Mutating a nanobody against a blue-light sensor

The target is an FAD-dependent sensor of blue light from Burkholderiales, possibly a single domain of that protein. Its site for this nanobody spans the face of a helix, the neighbouring strands and nearby loops.

Target sequence: MVALSGIAYVSSAVGEQSEEALEDLLLDARQFNHEVGVTGVLLHDEGNFFQYFEGPVDGVREVYNRILKATRHRGIFELFGGTVVRRHFSDWVMGFARAPHSQILKLSQAQWKSVAATLPQGKQAPAGVALLADHWRAIARMA

Starting nanobody: QVQLVESGGGLVQPGRSLRLSCAASGYTVEDYGMAWYRQAPGKQRELVASIFRFDITNYADSVKGRFTISRDNGKNTVYLQMNSLKPEDTAVYYCNVQALNYWGQGTQVTVSS

A model of the two together, with the target as the first chain:
């Protein structure tokens, strides 16, 4: 049984946000996340990032340390940091999509921590994770 | 029930140090991101320092190298060590549990000769 951790955060984007700049960021992040067993999704709304990622505790710690030191964003607001029961995005080393600002706002206002920590056995994922998963499934169907 | 109690503020001369404490009850400080904010009269509240899961820290540019955020999980307390204080650091300082949006009452820091 492998202990899993998850992190969700929002931040403000800094600097160039062209398709090429974002692709370079994604390439480096995906390589590292793969090496440490981290999966998740990243959303961007032309000024803000939202990210959820999950994996082994040491891998998640390493990824988060890199994220917090990265210069392409600032004003990081941690929405969730804790133990997760299972992966929710196991097929995505780092999925990426543009999202409307309203979607990132909904995610940042969702119940991430206290609901997840106290949910009875057999319950659905926390409201924030469920909202994100529903959004991501819609994107994946289009592909 | 979550409570955050700040302490350690006061009046000090420039160049001196203060250590602020934020004692928490009703939750575990290790489990949530914590931050110190400050608000000077007539100004917007600004982020000073954050401590995230795994004790990873971040600082506003104006305080880097002078202020240190830390936490003591055994005492369920978050600290802000403020060295080399300047008049510009004068403000009410608040601790905050970011994800739960809980705030302390604030503690006044005044740096004046």
């Amino acid at each position: 049984m492998v202990a899993l951790s998850g992190i969700a955060y929002v931040s403000s984007a800094v600097g160039e946000q062209s398709e090429e700049a974002l692709e370079d960021l994604l390439l480096d992040a995906r390589q590292f996340n793969h090496e440490v067993g981290v999966t998740g999704v990243l959303l961007h709304d032309e000024g803000n990032f939202f990210q959820y990622f999950e994996g082994p505790v040491d891998g998640v710690r390493e990824v988060y340390n890199r994220i917090l030191k990265a210069t392409r964003h600032r004003g990081i607001f941690e929405l969730f940091g804790g133990t997760v029961v299972r992966r929710h995005f196991s097929d995505w080393v780092m999925g990426f999509a543009r999202a409307p600002h309203s979607q990132i706002l909904k995610l940042s206002q969702a119940q991430w921590k206290s609901v997840a920590a106290t949910l009875p056995q057999g319950k659905q994922a926390p409201a924030g994770v469920a909202l994100l998963a529903d959004h991501w499934r819609a994107i994946a169907r289009m592909a | 029930q979550v409570q955050l109690v700040e302490s350690g503020g006061g009046l000090v001369q420039p160049g001196r140090s203060l250590r602020l404490s934020c004692a928490a009850s009703g939750y575990t400080v290790e489990d949530y991101g914590m931050a110190w904010y400050r608000q000077a009269p007539g100004k917007q509240r600004e982020l000073v320092a954050s401590i995230f899961r795994f004790d990873i820290t971040n600082y506003a540019d104006s305080v880097k190298g002078r202020f240190t955020i830390s936490r003591d999980n055994g005492k369920n307390t978050v600290y802000l060590q403020m060295n080399s204080l300047k008049p510009e650091d004068t403000a009410v300082y608040y601790c905050n549990v970011q994800a739960l949006n809980y705030w302390g009452q604030g503690t006044q820091v005044t740096v004046s000769s």

The target's helix presents V57, V60, R61, Y64, N65 and L68. Beside it lie I7 and the mostly extended stretch from I76 to G82, while K113 and S114 sit in a loop. The nanobody approaches with its three binding loops, CDR1, CDR2 and CDR3. Numbering is sequential along each chain and follows no antibody scheme.

All structures and binding effects here are computational predictions, with no experimental measurements behind them. Each variant is compared with the parent sequence, meaning the best design up to that point.

We begin with F to T at position 54, in CDR2, and the predicted effect is negative. The parent's phenylalanine rests against V57, V60 and R61 of the target helix, whereas the variant has no reliable pose. Threonine is probably too short and polar to cover this largely hydrophobic patch.

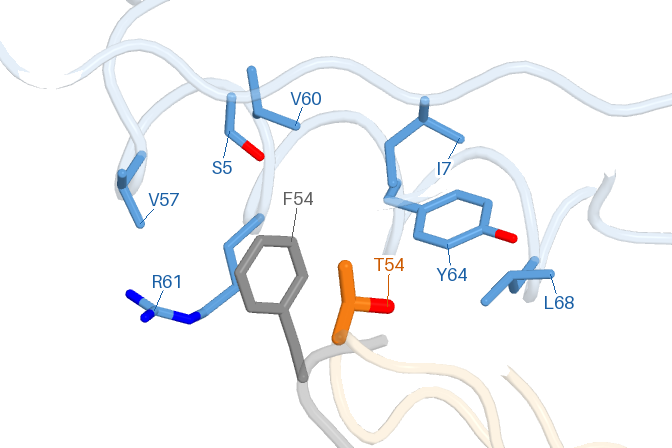
F to T at position 54 near target V57, V60 and R61, with the old side chain gray, the new one orange and target residues blue. In every panel, a dashed line is a polar contact in that particular model; the text counts only contacts that most of the models share.

V to E at position 29, in CDR1, has a positive predicted effect. Valine makes no consistent target contact, and glutamate only grazes the target's K113 and S114. Elsewhere, binder Q98 gains a hydrogen bond to the backbone of target E78, while binder D31 loses its backbone hydrogen bond to K113. An acid near a lysine may help, but so light a contact leaves the cause uncertain. E29 joins the parent sequence.

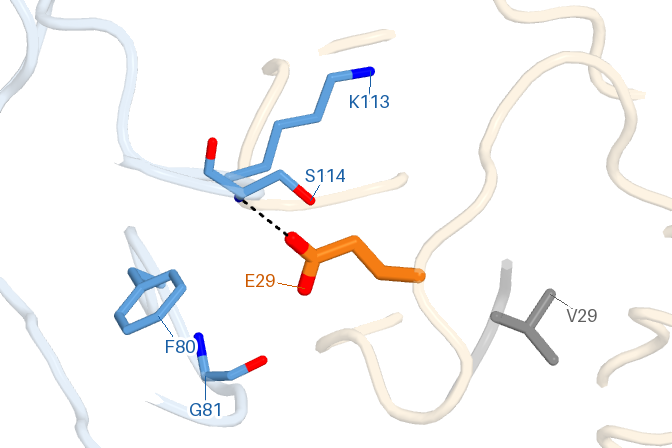
V to E at position 29, with target K113 and S114.

The next variant combines F to W at position 54 with Q to K at position 98, in CDR3. The predicted effect is strongly negative. In the parent, F54 meets target V57, V60, R61 and Y64, and Q98 lies against F77 while bonding to the E78 backbone. The variant cannot be placed with confidence. Tryptophan's bulk or lysine's charge could be responsible, and this pair cannot tell us which.

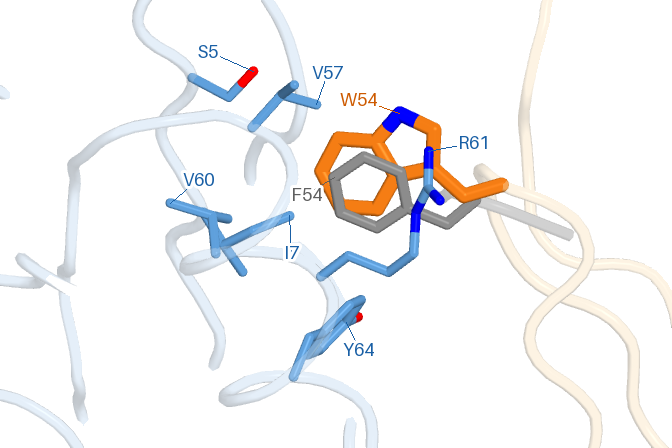
F to W at position 54, with target V57, V60, R61 and Y64.

For N to G at position 96, at the base of CDR3, the predicted effect is negative. Asparagine only brushes target F77, yet with glycine the pose becomes uncertain. The contacts do not explain this, though glycine's flexibility might unsettle the loop.

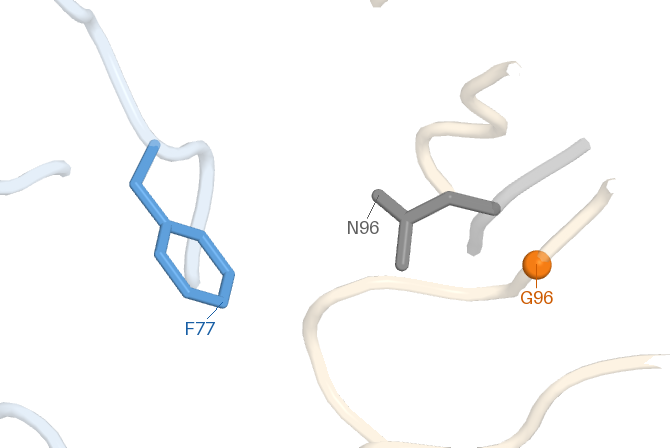
N to G at position 96, beside target F77.

Changing F to Q at position 52, in CDR2, gives a strongly negative predicted effect. The phenylalanine sits among target Y64, L68, I76 and E78, bridging helix and strand, and no dependable pose emerges without it. A flexible amide is likely a poor substitute for a flat ring among these mostly nonpolar neighbours.

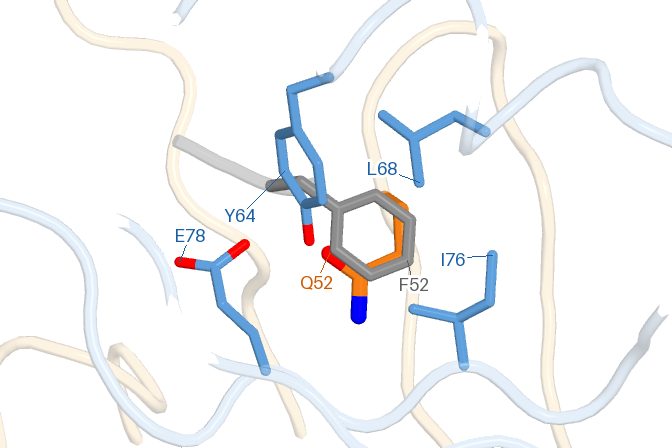
F to Q at position 52, among target Y64, L68, I76 and E78.

With F to E at position 52, the predicted effect is also strongly negative, again without a trustworthy pose. Glutamate would put a negative charge near the target's E78. Since neutral glutamine also fares badly, however, loss of the ring is the simpler explanation for both.

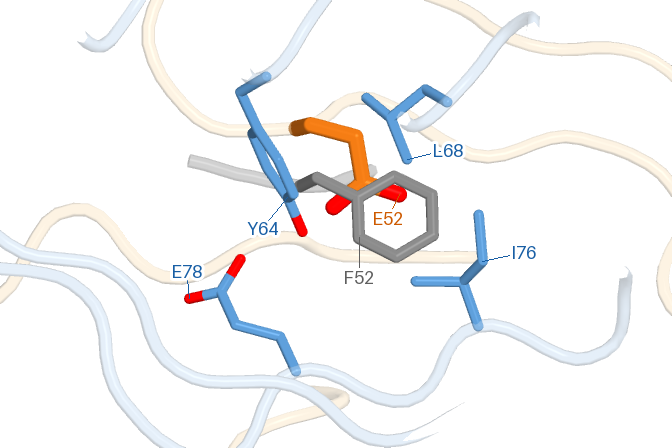
F to E at position 52, with target Y64, L68, I76 and E78.

Y to R at position 27, in CDR1, is predicted to be neutral. Neither side chain keeps in contact with the target, which may be why such a different chemistry matters so little. The parent keeps its tyrosine.

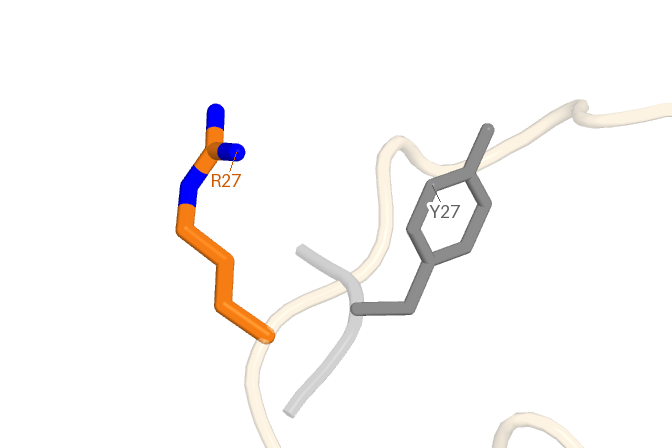
Y to R at position 27, with no target residue close enough to draw.

For G to A at position 33, also in CDR1, the predicted effect is positive. Alanine retains glycine's backbone hydrogen bond to target E78 and adds packing against that residue, plausibly by filling a small gap with its methyl group. Binder R53 rearranges too, gaining packing and a salt bridge with E78 while giving up its backbone hydrogen bond there and its contacts with target I7 and G82. A33 is carried forward.

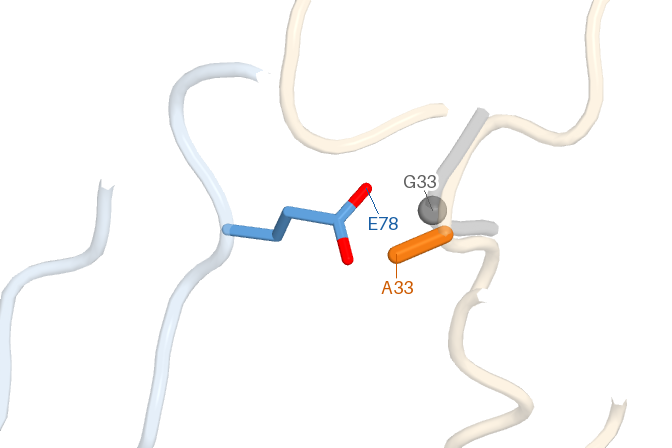
G to A at position 33, next to target E78.

Q to A at position 98 has a strongly negative predicted effect. Glutamine lies against target F77 and hydrogen-bonds to the E78 backbone, while the alanine variant has no convincing pose. This suggests that the position needs a side chain long enough to reach the strand.

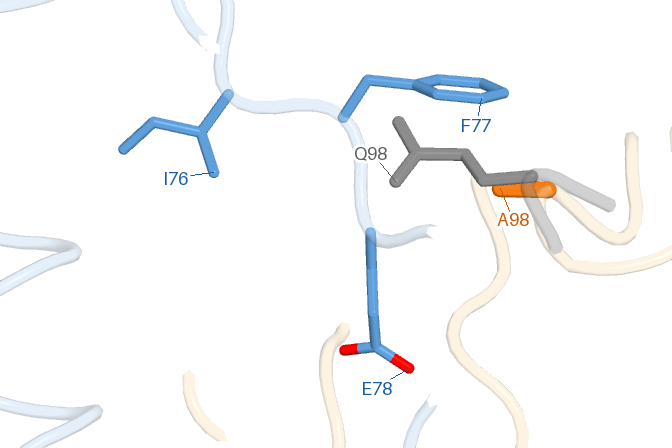
Q to A at position 98, near target I76, F77 and E78.

The mutation R to Y at position 53, in CDR2, has a positive predicted effect. Arginine contacts target E78 and G81, with a salt bridge to the former and a hydrogen bond to the backbone of the latter. Tyrosine instead lies against I7, G81 and G82 and makes a backbone hydrogen bond to E78. Glycines leave the strand surface exposed, which may suit a flat ring well enough to outweigh the lost salt bridge.

The pose also shifts, complicating that reading. Binder I56 gains contact with target Y64 as F54 loses it, and binder A33 and A99 lose backbone hydrogen bonds to E78. Y53 enters the parent sequence.

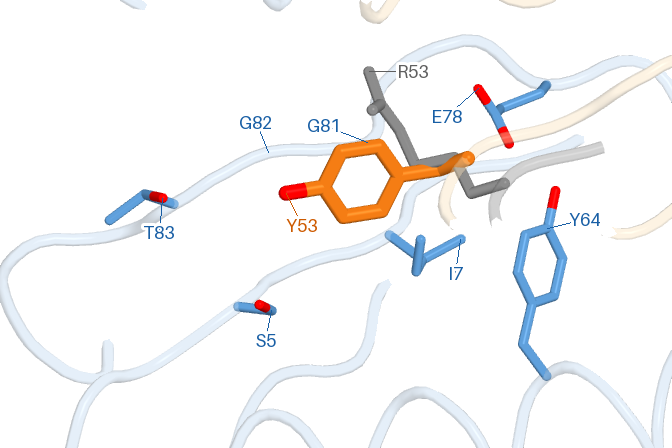
R to Y at position 53, with target I7, E78, G81 and G82.

A to P at position 99, in CDR3, leaves the prediction essentially unchanged. Alanine skims target F77, E78 and L79, whereas proline packs against L79, and binder N101 picks up F77. Added contact evidently does not guarantee a better design, and A99 stays.

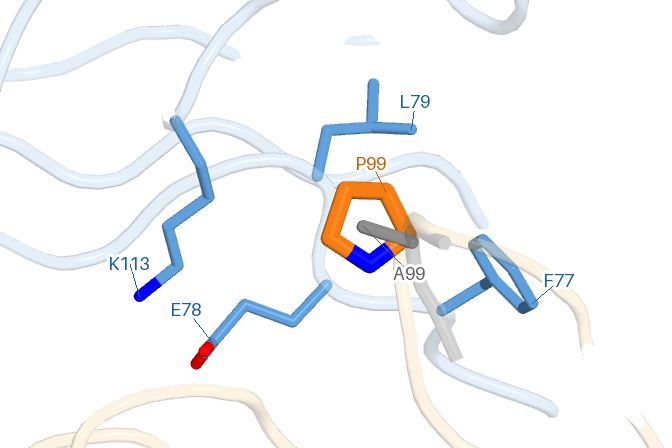
A to P at position 99, beside target F77, E78 and L79.

For Y to G at position 32, in CDR1, the predicted effect is neutral. Tyrosine's packing against target K113 disappears, glycine makes only a glancing contact with E78, and binder A33 recovers its backbone hydrogen bond to E78. Either the K113 contact contributes little or the recovered bond compensates. The mutation is not kept.

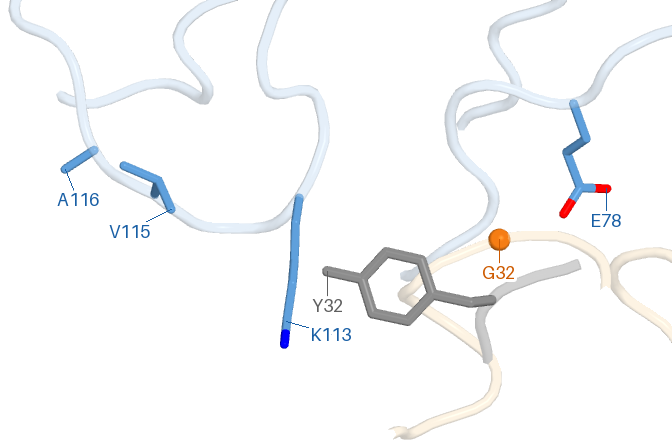
Y to G at position 32, with target E78 and K113.

Y to H at position 32 likewise makes little predicted difference. Histidine rests against target K113 as tyrosine does. Together with glycine, this points to a tolerant position, and the parent retains Y32.

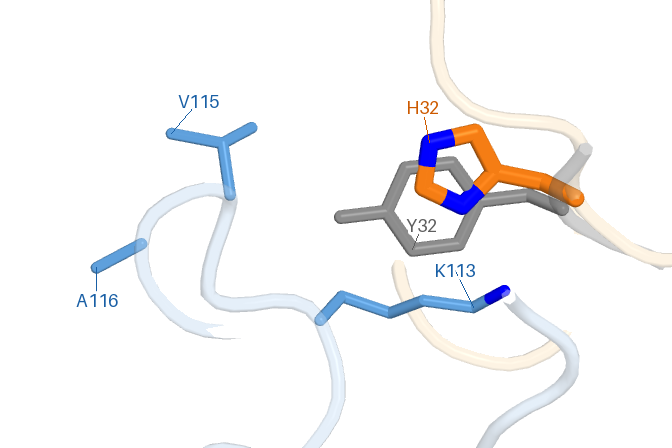
Y to H at position 32, near target K113 and V115.

With Q to M at position 98, the predicted effect is positive. In the current parent, glutamine packs against target F77 but no longer bonds to the E78 backbone. Methionine packs against both residues. It offers the reach that alanine lacks, and its nonpolar chain probably suits the F77 ring better than an amide does. M98 is adopted.

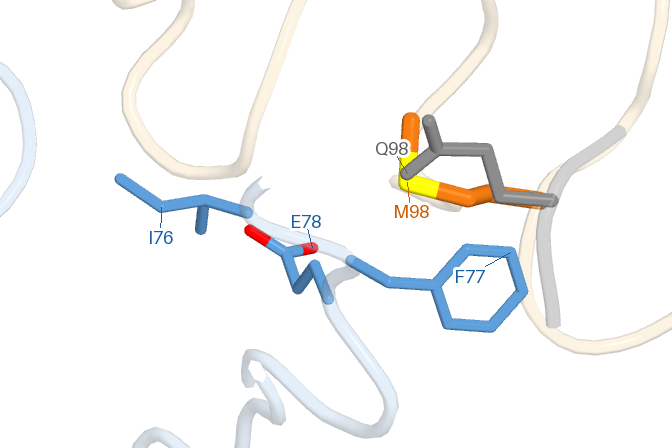
Q to M at position 98, with target F77 and E78.

Pairing F to Y at position 52 with L to G at position 100, in CDR3, gives a positive predicted effect. Tyrosine preserves the ring contacts with target Y64, L68, I76 and E78 and adds a hydrogen bond to the I76 backbone. Position 100 has no stable target contact before or after, though binder N101 now meets F77. The new bond is an appealing explanation, but glycine could also help by reshaping CDR3, so neither mutation alone gets the credit. Both are kept.

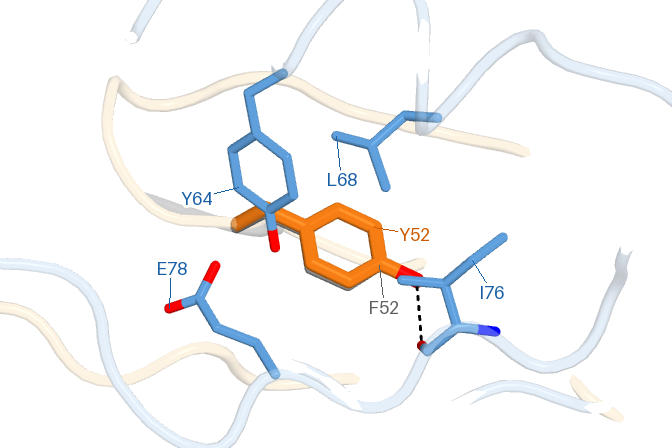
F to Y at position 52, among target Y64, L68, I76 and E78.

F to K at position 54 has a strongly negative predicted effect. Phenylalanine covers target V57, V60 and R61, while the lysine variant finds no reliable pose. As with threonine, a hydrophobic ring is lost, and lysine would also bring a positive charge close to R61.

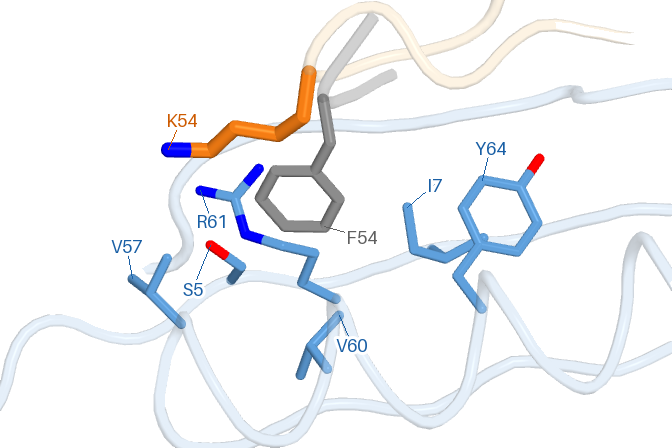
F to K at position 54, near target V57, V60 and R61.

The best design overall carries E29, A33, Y52, Y53, M98 and G100. It is predicted to be far better than the starting nanobody, and its modelled interface is confident.

Final nanobody: QVQLVESGGGLVQPGRSLRLSCAASGYTEEDYAMAWYRQAPGKQRELVASIYYFDITNYADSVKGRFTISRDNGKNTVYLQMNSLKPEDTAVYYCNVMAGNYWGQGTQVTVSS

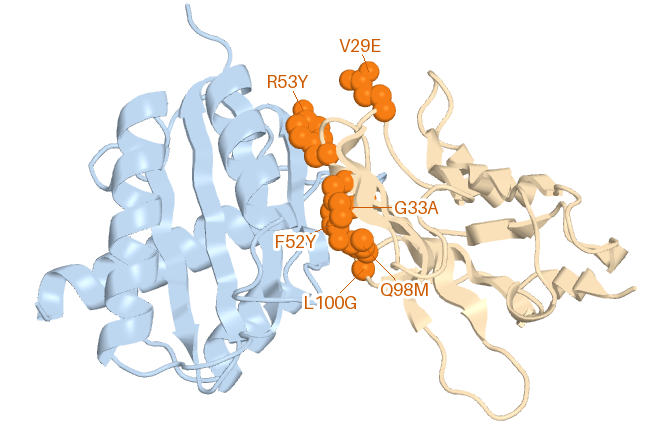
The whole final complex, with the target pale blue, the binder pale orange and side chains that differ from the start as orange spheres.

For this target, the predictions favor an aromatic CDR2. They favor phenylalanine at binder position 54 against the target's V57, V60 and R61, phenylalanine or tyrosine at 52 between Y64, L68, I76 and E78, and tyrosine at 53 over I7, G81 and G82. Binder I56 adds helix contact, although it is never varied. Along the target strand, they favor alanine over glycine at binder position 33 against E78, and a long, nonpolar methionine at 98 against F77 and E78. Glutamate is preferred to valine at 29 for less certain reasons, while 27, 32 and 99 tolerate the mutations tried.

The predictions argue against replacing the rings at 52 and 54 with nonaromatic polar or charged side chains, shortening 98 to alanine, or putting glycine at 96. Tryptophan at 54 and lysine at 98 are unfavorable together and untested apart.